Fitting a Nanobody to an Acidic Surface of LicT

A protein surface rich in carboxylates poses a chemical problem: charged groups give up water reluctantly, so a binder must offer them new partners while also covering the nonpolar atoms between them. The target here, the transcription antiterminator LicT from Bacillota, presents such a surface across helices, strands and loops. All structures and binding effects described here are computed predictions, and none has been measured.

The target sequence is: MQIKKVLNNNVVVVETADQKEMIVMGRGIAFQKKTGDFIQEELIEKTFILETAALSEKLKELLSDIPLAHLRVADDIVQYAQEKLETDLKENIYLTLTDHVNFAISRYKKGFI

The starting nanobody is: QVKLEESGGGSVQTGGSLRLTCAASGRTSIVQAMGWFRQAPGKEREFVSGILLRVGATGYADSVKGRFTISRDNAKNTVDLQMNSLKPEDTAIYYCAAHTRESLEVLREGPKYWGQGTQVTVSS

Predicted starting complex, target first:
């Protein structure tokens, strides 16, 4: 997988063979990496293949600022929900939950309720 | 529940090849990573290879790089391990393993689901 853009140390944009963008996250996945470099696939923790350009841009903005720890919490919540509801959750629900988890943690740290 | 079933084990001579298959059944949609571990008699179970089912990213233990190839067929819910240039030290019970996280590191550290294992024996 070849890097198209680095969003932060833990998040990159890569291009798939069919010219779609994939967002790839993992601890240190962009460390000492630039556009055109290949990622270490062993570091992948989550991928998003986006079906629309609008979702792609919103997700890039959200994930560029989210600490990886908050994403891991959101992933745990999605996994738990899928198990309890006996259904698969789509990526847009994952995005919404990730945004809410990050927002709640940010409010807690700033002293908001 | 996710159920894993291995097949393709057996005996071969040094330099030979075997292909292992792991079939997943049940709630396979929650499975994001699958792979293989092995356990030789008197030794700890060790990671051999893993694959992320969605994107096809792979990882290998150093001892098998260049000789073993992991692949997946998502339509069949299977993962294969092609084992070439087999050595006597590859003799072990091979276990299929799976995890619900999309991470080879998490799979390597502790899978959530295990198969029953299949014996691979490599004679000199």

Residues are numbered sequentially along each chain, without an antibody numbering scheme. Initially, the binder's CDR1 loop lies near target E86 and D88, CDR2 rests on target M22, I44 and T47, and CDR3 reaches from target T47 to D75 and D76. Each step alters the reference, meaning the best design so far.

The first step is V55H+A57H, in CDR2. Against the target, this variant is predicted to perform far worse than the reference. V55 packs against target M1, M22 and T47, and A57 against target E41, but the variant has no reliable bound structure. Two bulky, polar rings may suit these sites poorly.

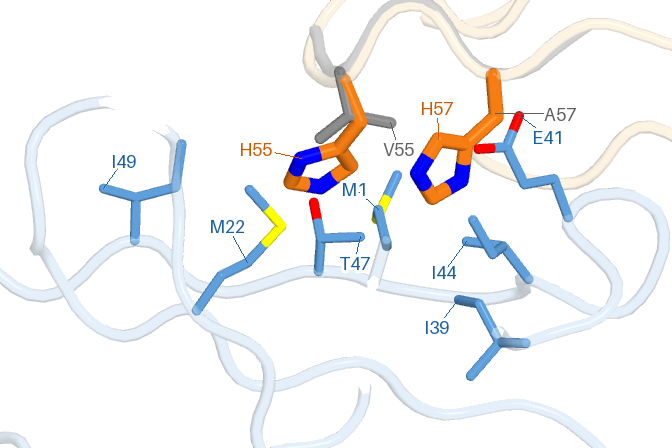
V55H+A57H is laid onto the earlier pose near target M22, E41 and T47, with old side chains gray, new ones orange and target residues blue. These views use one predicted model apiece and draw its polar contacts as dashes; the description keeps to bonds found in a majority of the models.

Following S29G+L52R+S103I, the modelled complex shows greatly impaired binding. In the reference, S29 hydrogen-bonds to target D88, L52 lies against target I44, and S103 grazes target I44 and E45. The variant cannot be placed with confidence. Losing a hydroxyl and setting a charge against isoleucine are both plausible costs.

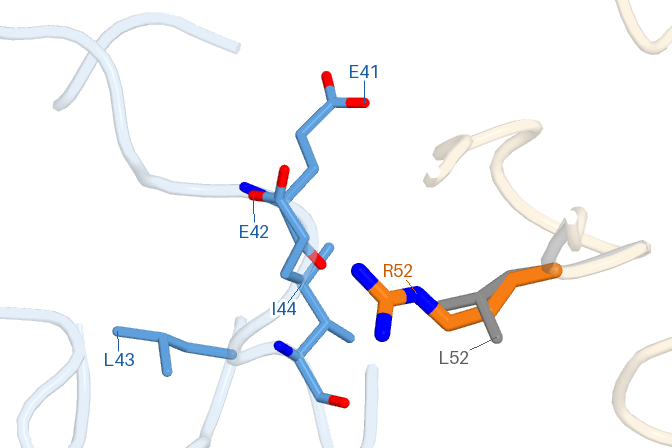
L52R is laid onto the earlier pose beside target E41, E42 and I44.

With V55L+E105R, the binder is predicted to bind much less tightly, and its position becomes uncertain. E105, in CDR3, has no lasting target contact. Leucine may be too long for valine's place against the target methionines, although the charge reversal could also matter.

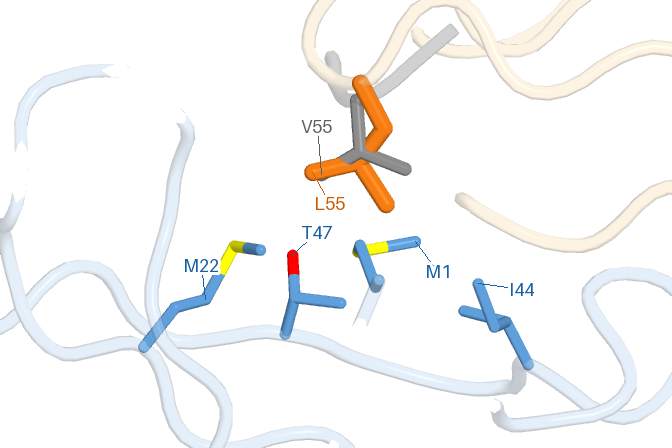
V55L is shown with target M1, M22 and T47.

Our model suggests that T100I+K112R, in CDR3, enhances recognition of the target. T100 only brushes target Q79, whereas I100 packs against the target helix at Q79, Y80 and E83. K112 has no persistent contact, whereas R112 lies on target Y80 and forms a salt bridge with E83. Added nonpolar surface and charge pairing apparently outweigh the loss of a salt bridge between binder R54 and target E91. This variant becomes the reference.

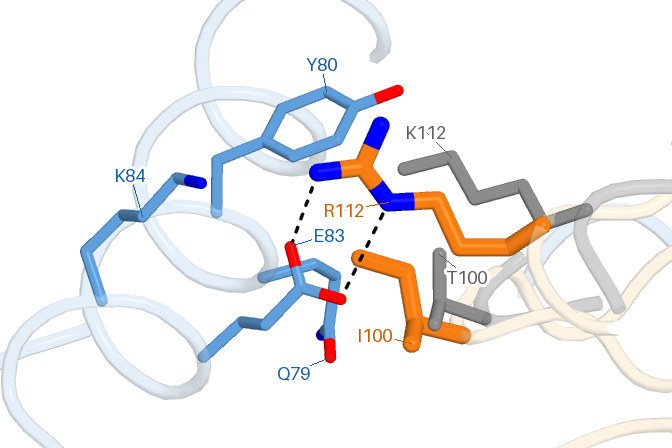
T100I+K112R is shown with target Q79, Y80 and E83.

R54F+E102N gives a far worse binder in prediction, with no dependable docking. Both original residues hydrogen-bond to the target strand backbone at T47, and E102 also bonds to that threonine's side chain. Phenylalanine has no polar side-chain group, and asparagine is shorter than glutamate and neutral, so this network probably suffers.

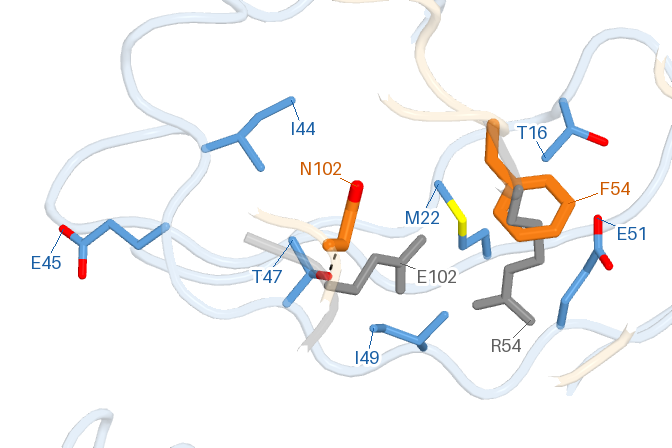
R54F+E102N is shown with target E45, T47 and I49.

Against the target, the R54P+R112K variant is expected to perform far worse than the reference. No convincing complex emerges. Proline lacks hydrogen-bond donors for target T47 and constrains the loop, while lysine undoes the change that accompanied the pairing with target E83.

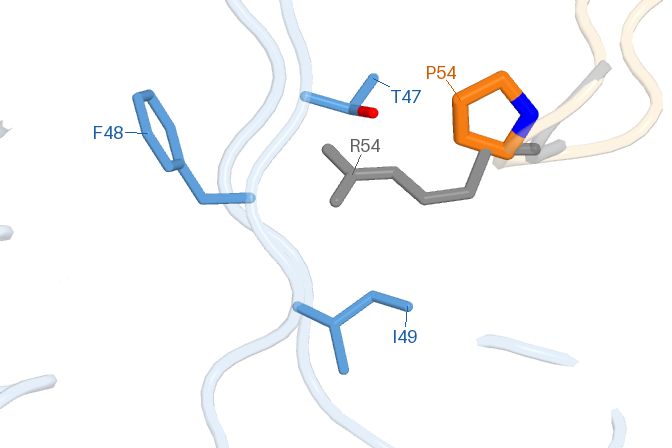
R54P is shown with target T47, F48 and I49.

Following R27W+S29N+E105Q, the complex shows improved binding in the model. R27 forms a salt bridge with target D88 and hydrogen bonds to the nearby backbone. W27 gives up that bridge, spreads over target Q82, E86, T87 and D88, and hydrogen-bonds to the E86 backbone. N29 preserves serine's bond to target D88, Q105 makes no steady contact, and the backbone of binder Q1 gains a bond to target E86. A broad ring seems to suit this loop, although no change is tested alone. All three are carried forward in the new reference.

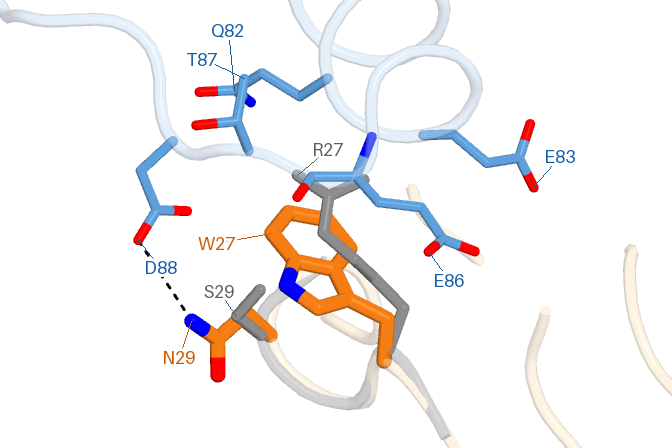
R27W+S29N is shown with target Q82, E86, T87 and D88.

With I100N+R112K, the binder appears in the model to bind less tightly. N100 merely skims target Q79 and E83. K112 keeps the salt bridge to target E83 but loses arginine's packing on Y80 and E83. Charge pairing alone therefore seems insufficient on this helix.

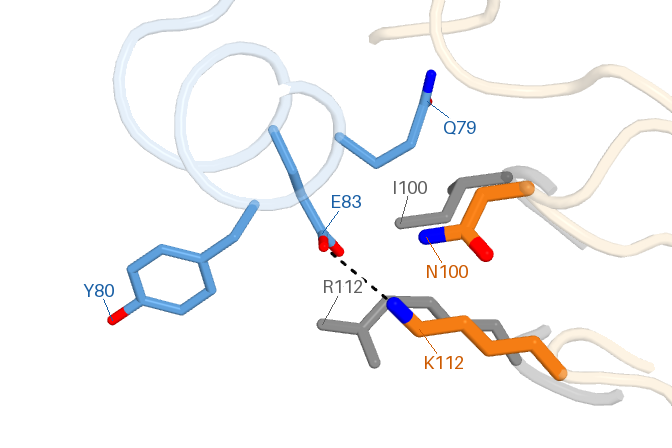
I100N+R112K is shown with target Q79, Y80 and E83.

Our model suggests that E102P+S103D severely hinders recognition, leaving the binding mode unresolved. Proline removes the carboxylate at target T47, and aspartate may bring a like charge close to target E45.

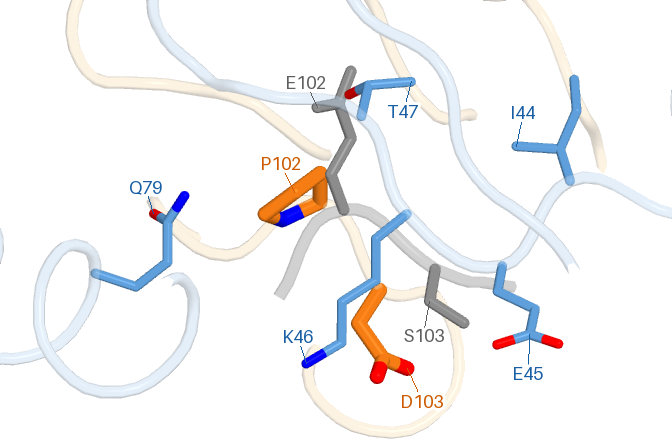
E102P+S103D is shown with target I44, E45, K46 and T47.

E102P+L104Y yields a much worse predicted binder, also without a trustworthy structure. L104 has only glancing contact with target E42 and I44. The proline shared with the previous step is the simplest suspect, though tyrosine's bulk may contribute.

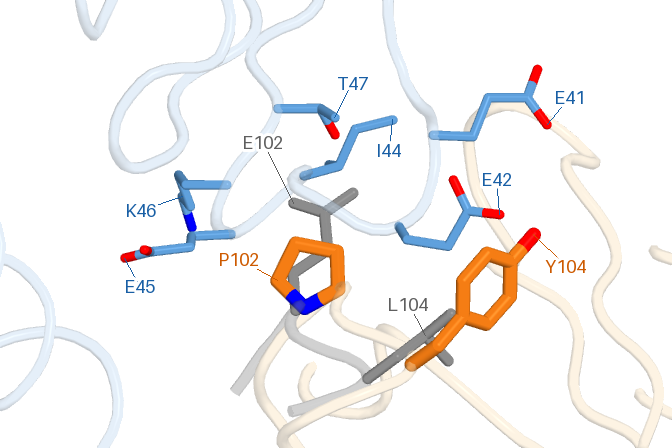
E102P+L104Y is shown with target E42, I44 and T47.

Against the target, the N29V+I100L variant is computed to perform far worse than the reference. V29 touches target D88 but cannot replace asparagine's hydrogen bond, which probably leaves the carboxylate poorly compensated. L100 retains target Q79 and E83 but loses Y80, and binder W27 and R112 also lose some packing.

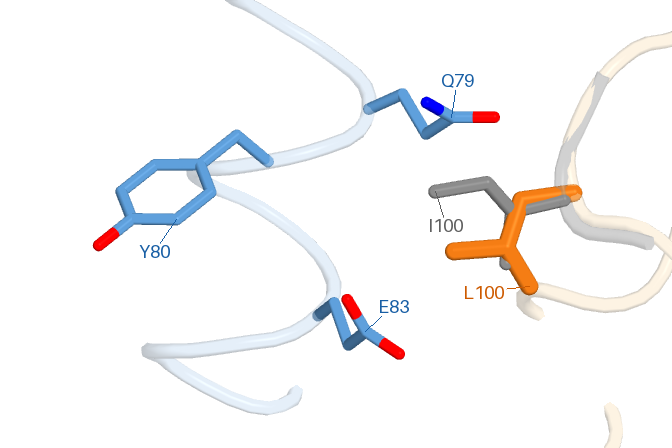
I100L is shown with target Q79, Y80 and E83.

Following N29L+S103T, predicted binding is greatly impaired. T103 gains packing and a hydrogen bond at the backbone of target E45. L29, however, replaces the bond to target D88 with nonpolar contact, and W27 loses target Q82 and its bond to E86. As in the previous step, a hydrophobic residue at 29 seems to unsettle CDR1.

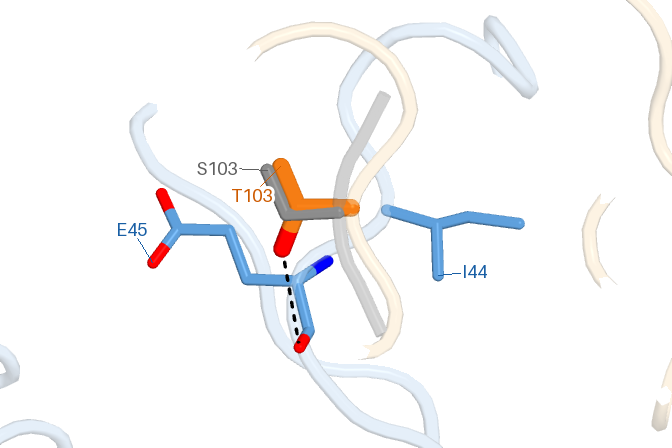
S103T is shown with target I44 and E45.

With W27L+R54L, the binder is expected to bind far less tightly. Of tryptophan's partners, L27 keeps only target E86, and binder Q1 loses its hydrogen bond. L54 still packs on target I49 but makes no bonds to T47. Leucine apparently supplies neither the breadth needed at one site nor the polarity needed at the other.

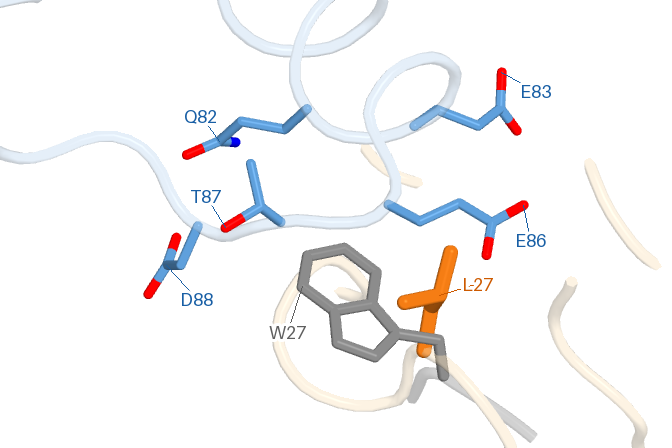
W27L is shown with target Q82, E86, T87 and D88.

Our model suggests that I30R+V55T strongly hinders recognition, and it finds no secure placement. I30 packs on target Q79, Q82 and E83, where arginine may be too long. Threonine keeps valine's shape but could put a hydroxyl against the target methionines.

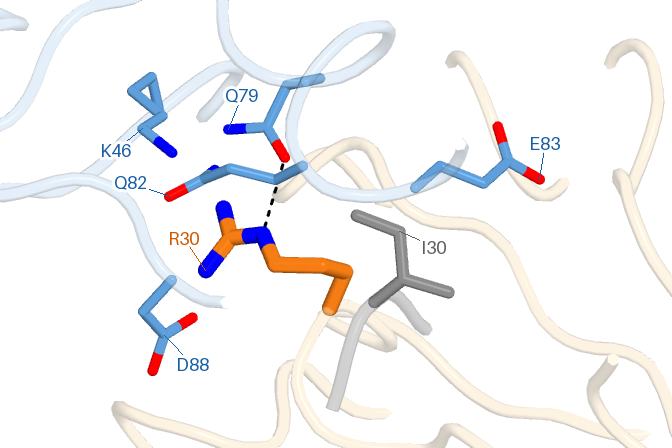
I30R is shown with target Q79, Q82 and E83.

R54K+R101K makes a better binder by prediction. K54 keeps arginine's hydrogen bonds to target T47 while giving up packing on I49, and K101 preserves the salt bridges to target D75 and D76. The backbone of I100 gains a bond to target Q79. Slimmer cations may let the loops settle, but the contacts do not fully explain the gain. This variant becomes the reference.

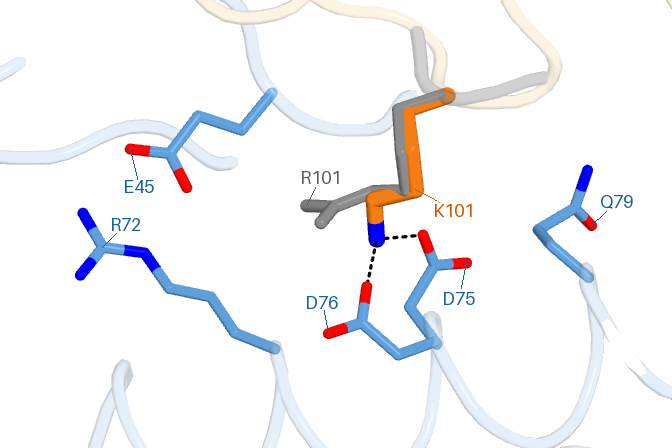
R101K is shown with target R72, D75 and D76.

Against the target, the N29D+I100F+E102T variant is predicted to perform far worse than the reference, with no credible bound arrangement. Aspartate would face like charge at target D88, phenylalanine may crowd the helix, and threonine may fall short of target T47.

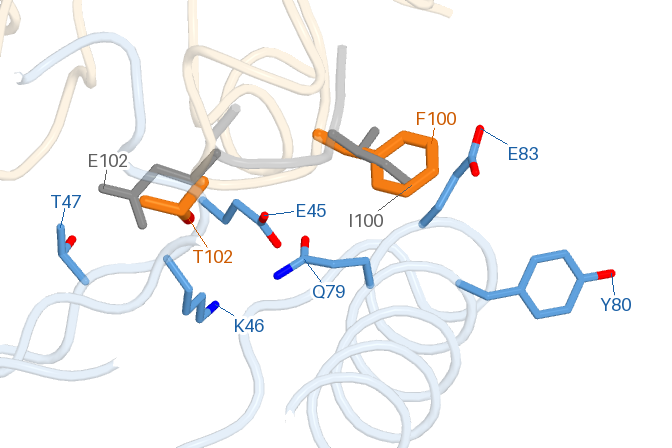
I100F+E102T is shown with target T47, Q79, Y80 and E83.

The best design overall carries R27W+S29N+R54K+T100I+R101K+E105Q+K112R. It is predicted to bind far better than the starting nanobody, through a confidently modelled interface.

Its sequence is: QVKLEESGGGSVQTGGSLRLTCAASGWTNIVQAMGWFRQAPGKEREFVSGILLKVGATGYADSVKGRFTISRDNAKNTVDLQMNSLKPEDTAIYYCAAHIKESLQVLREGPRYWGQGTQVTVSS

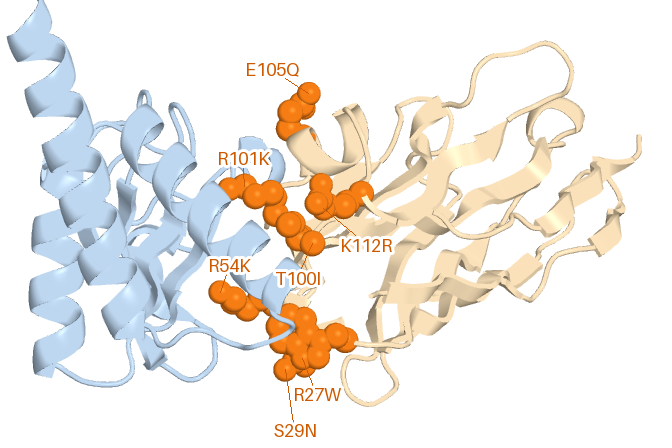
The whole final complex shows the target in pale blue, the binder in pale orange and the changed side chains as orange spheres.

Because the changes come in groups, preferences at single positions remain inferences. On the target loop from E86 to D88, the predictions favor a broad aromatic at binder position 27 and a neutral hydrogen-bond donor at 29. Along the helix bearing target Q79 and E83, they favor isoleucine at 30 and 100 and arginine at 112, with lysine at 101 facing target D75 and D76. At the strand, they favor lysine at 54 and glutamate at 102 bonding to target T47, flanked by nonpolar L52, V55 and A57.

The predictions disfavor proline at 54 or 102, shorter side chains at 102, nonpolar replacements at 29 or 54, larger or polar residues at 55, and new acids beside the target's own.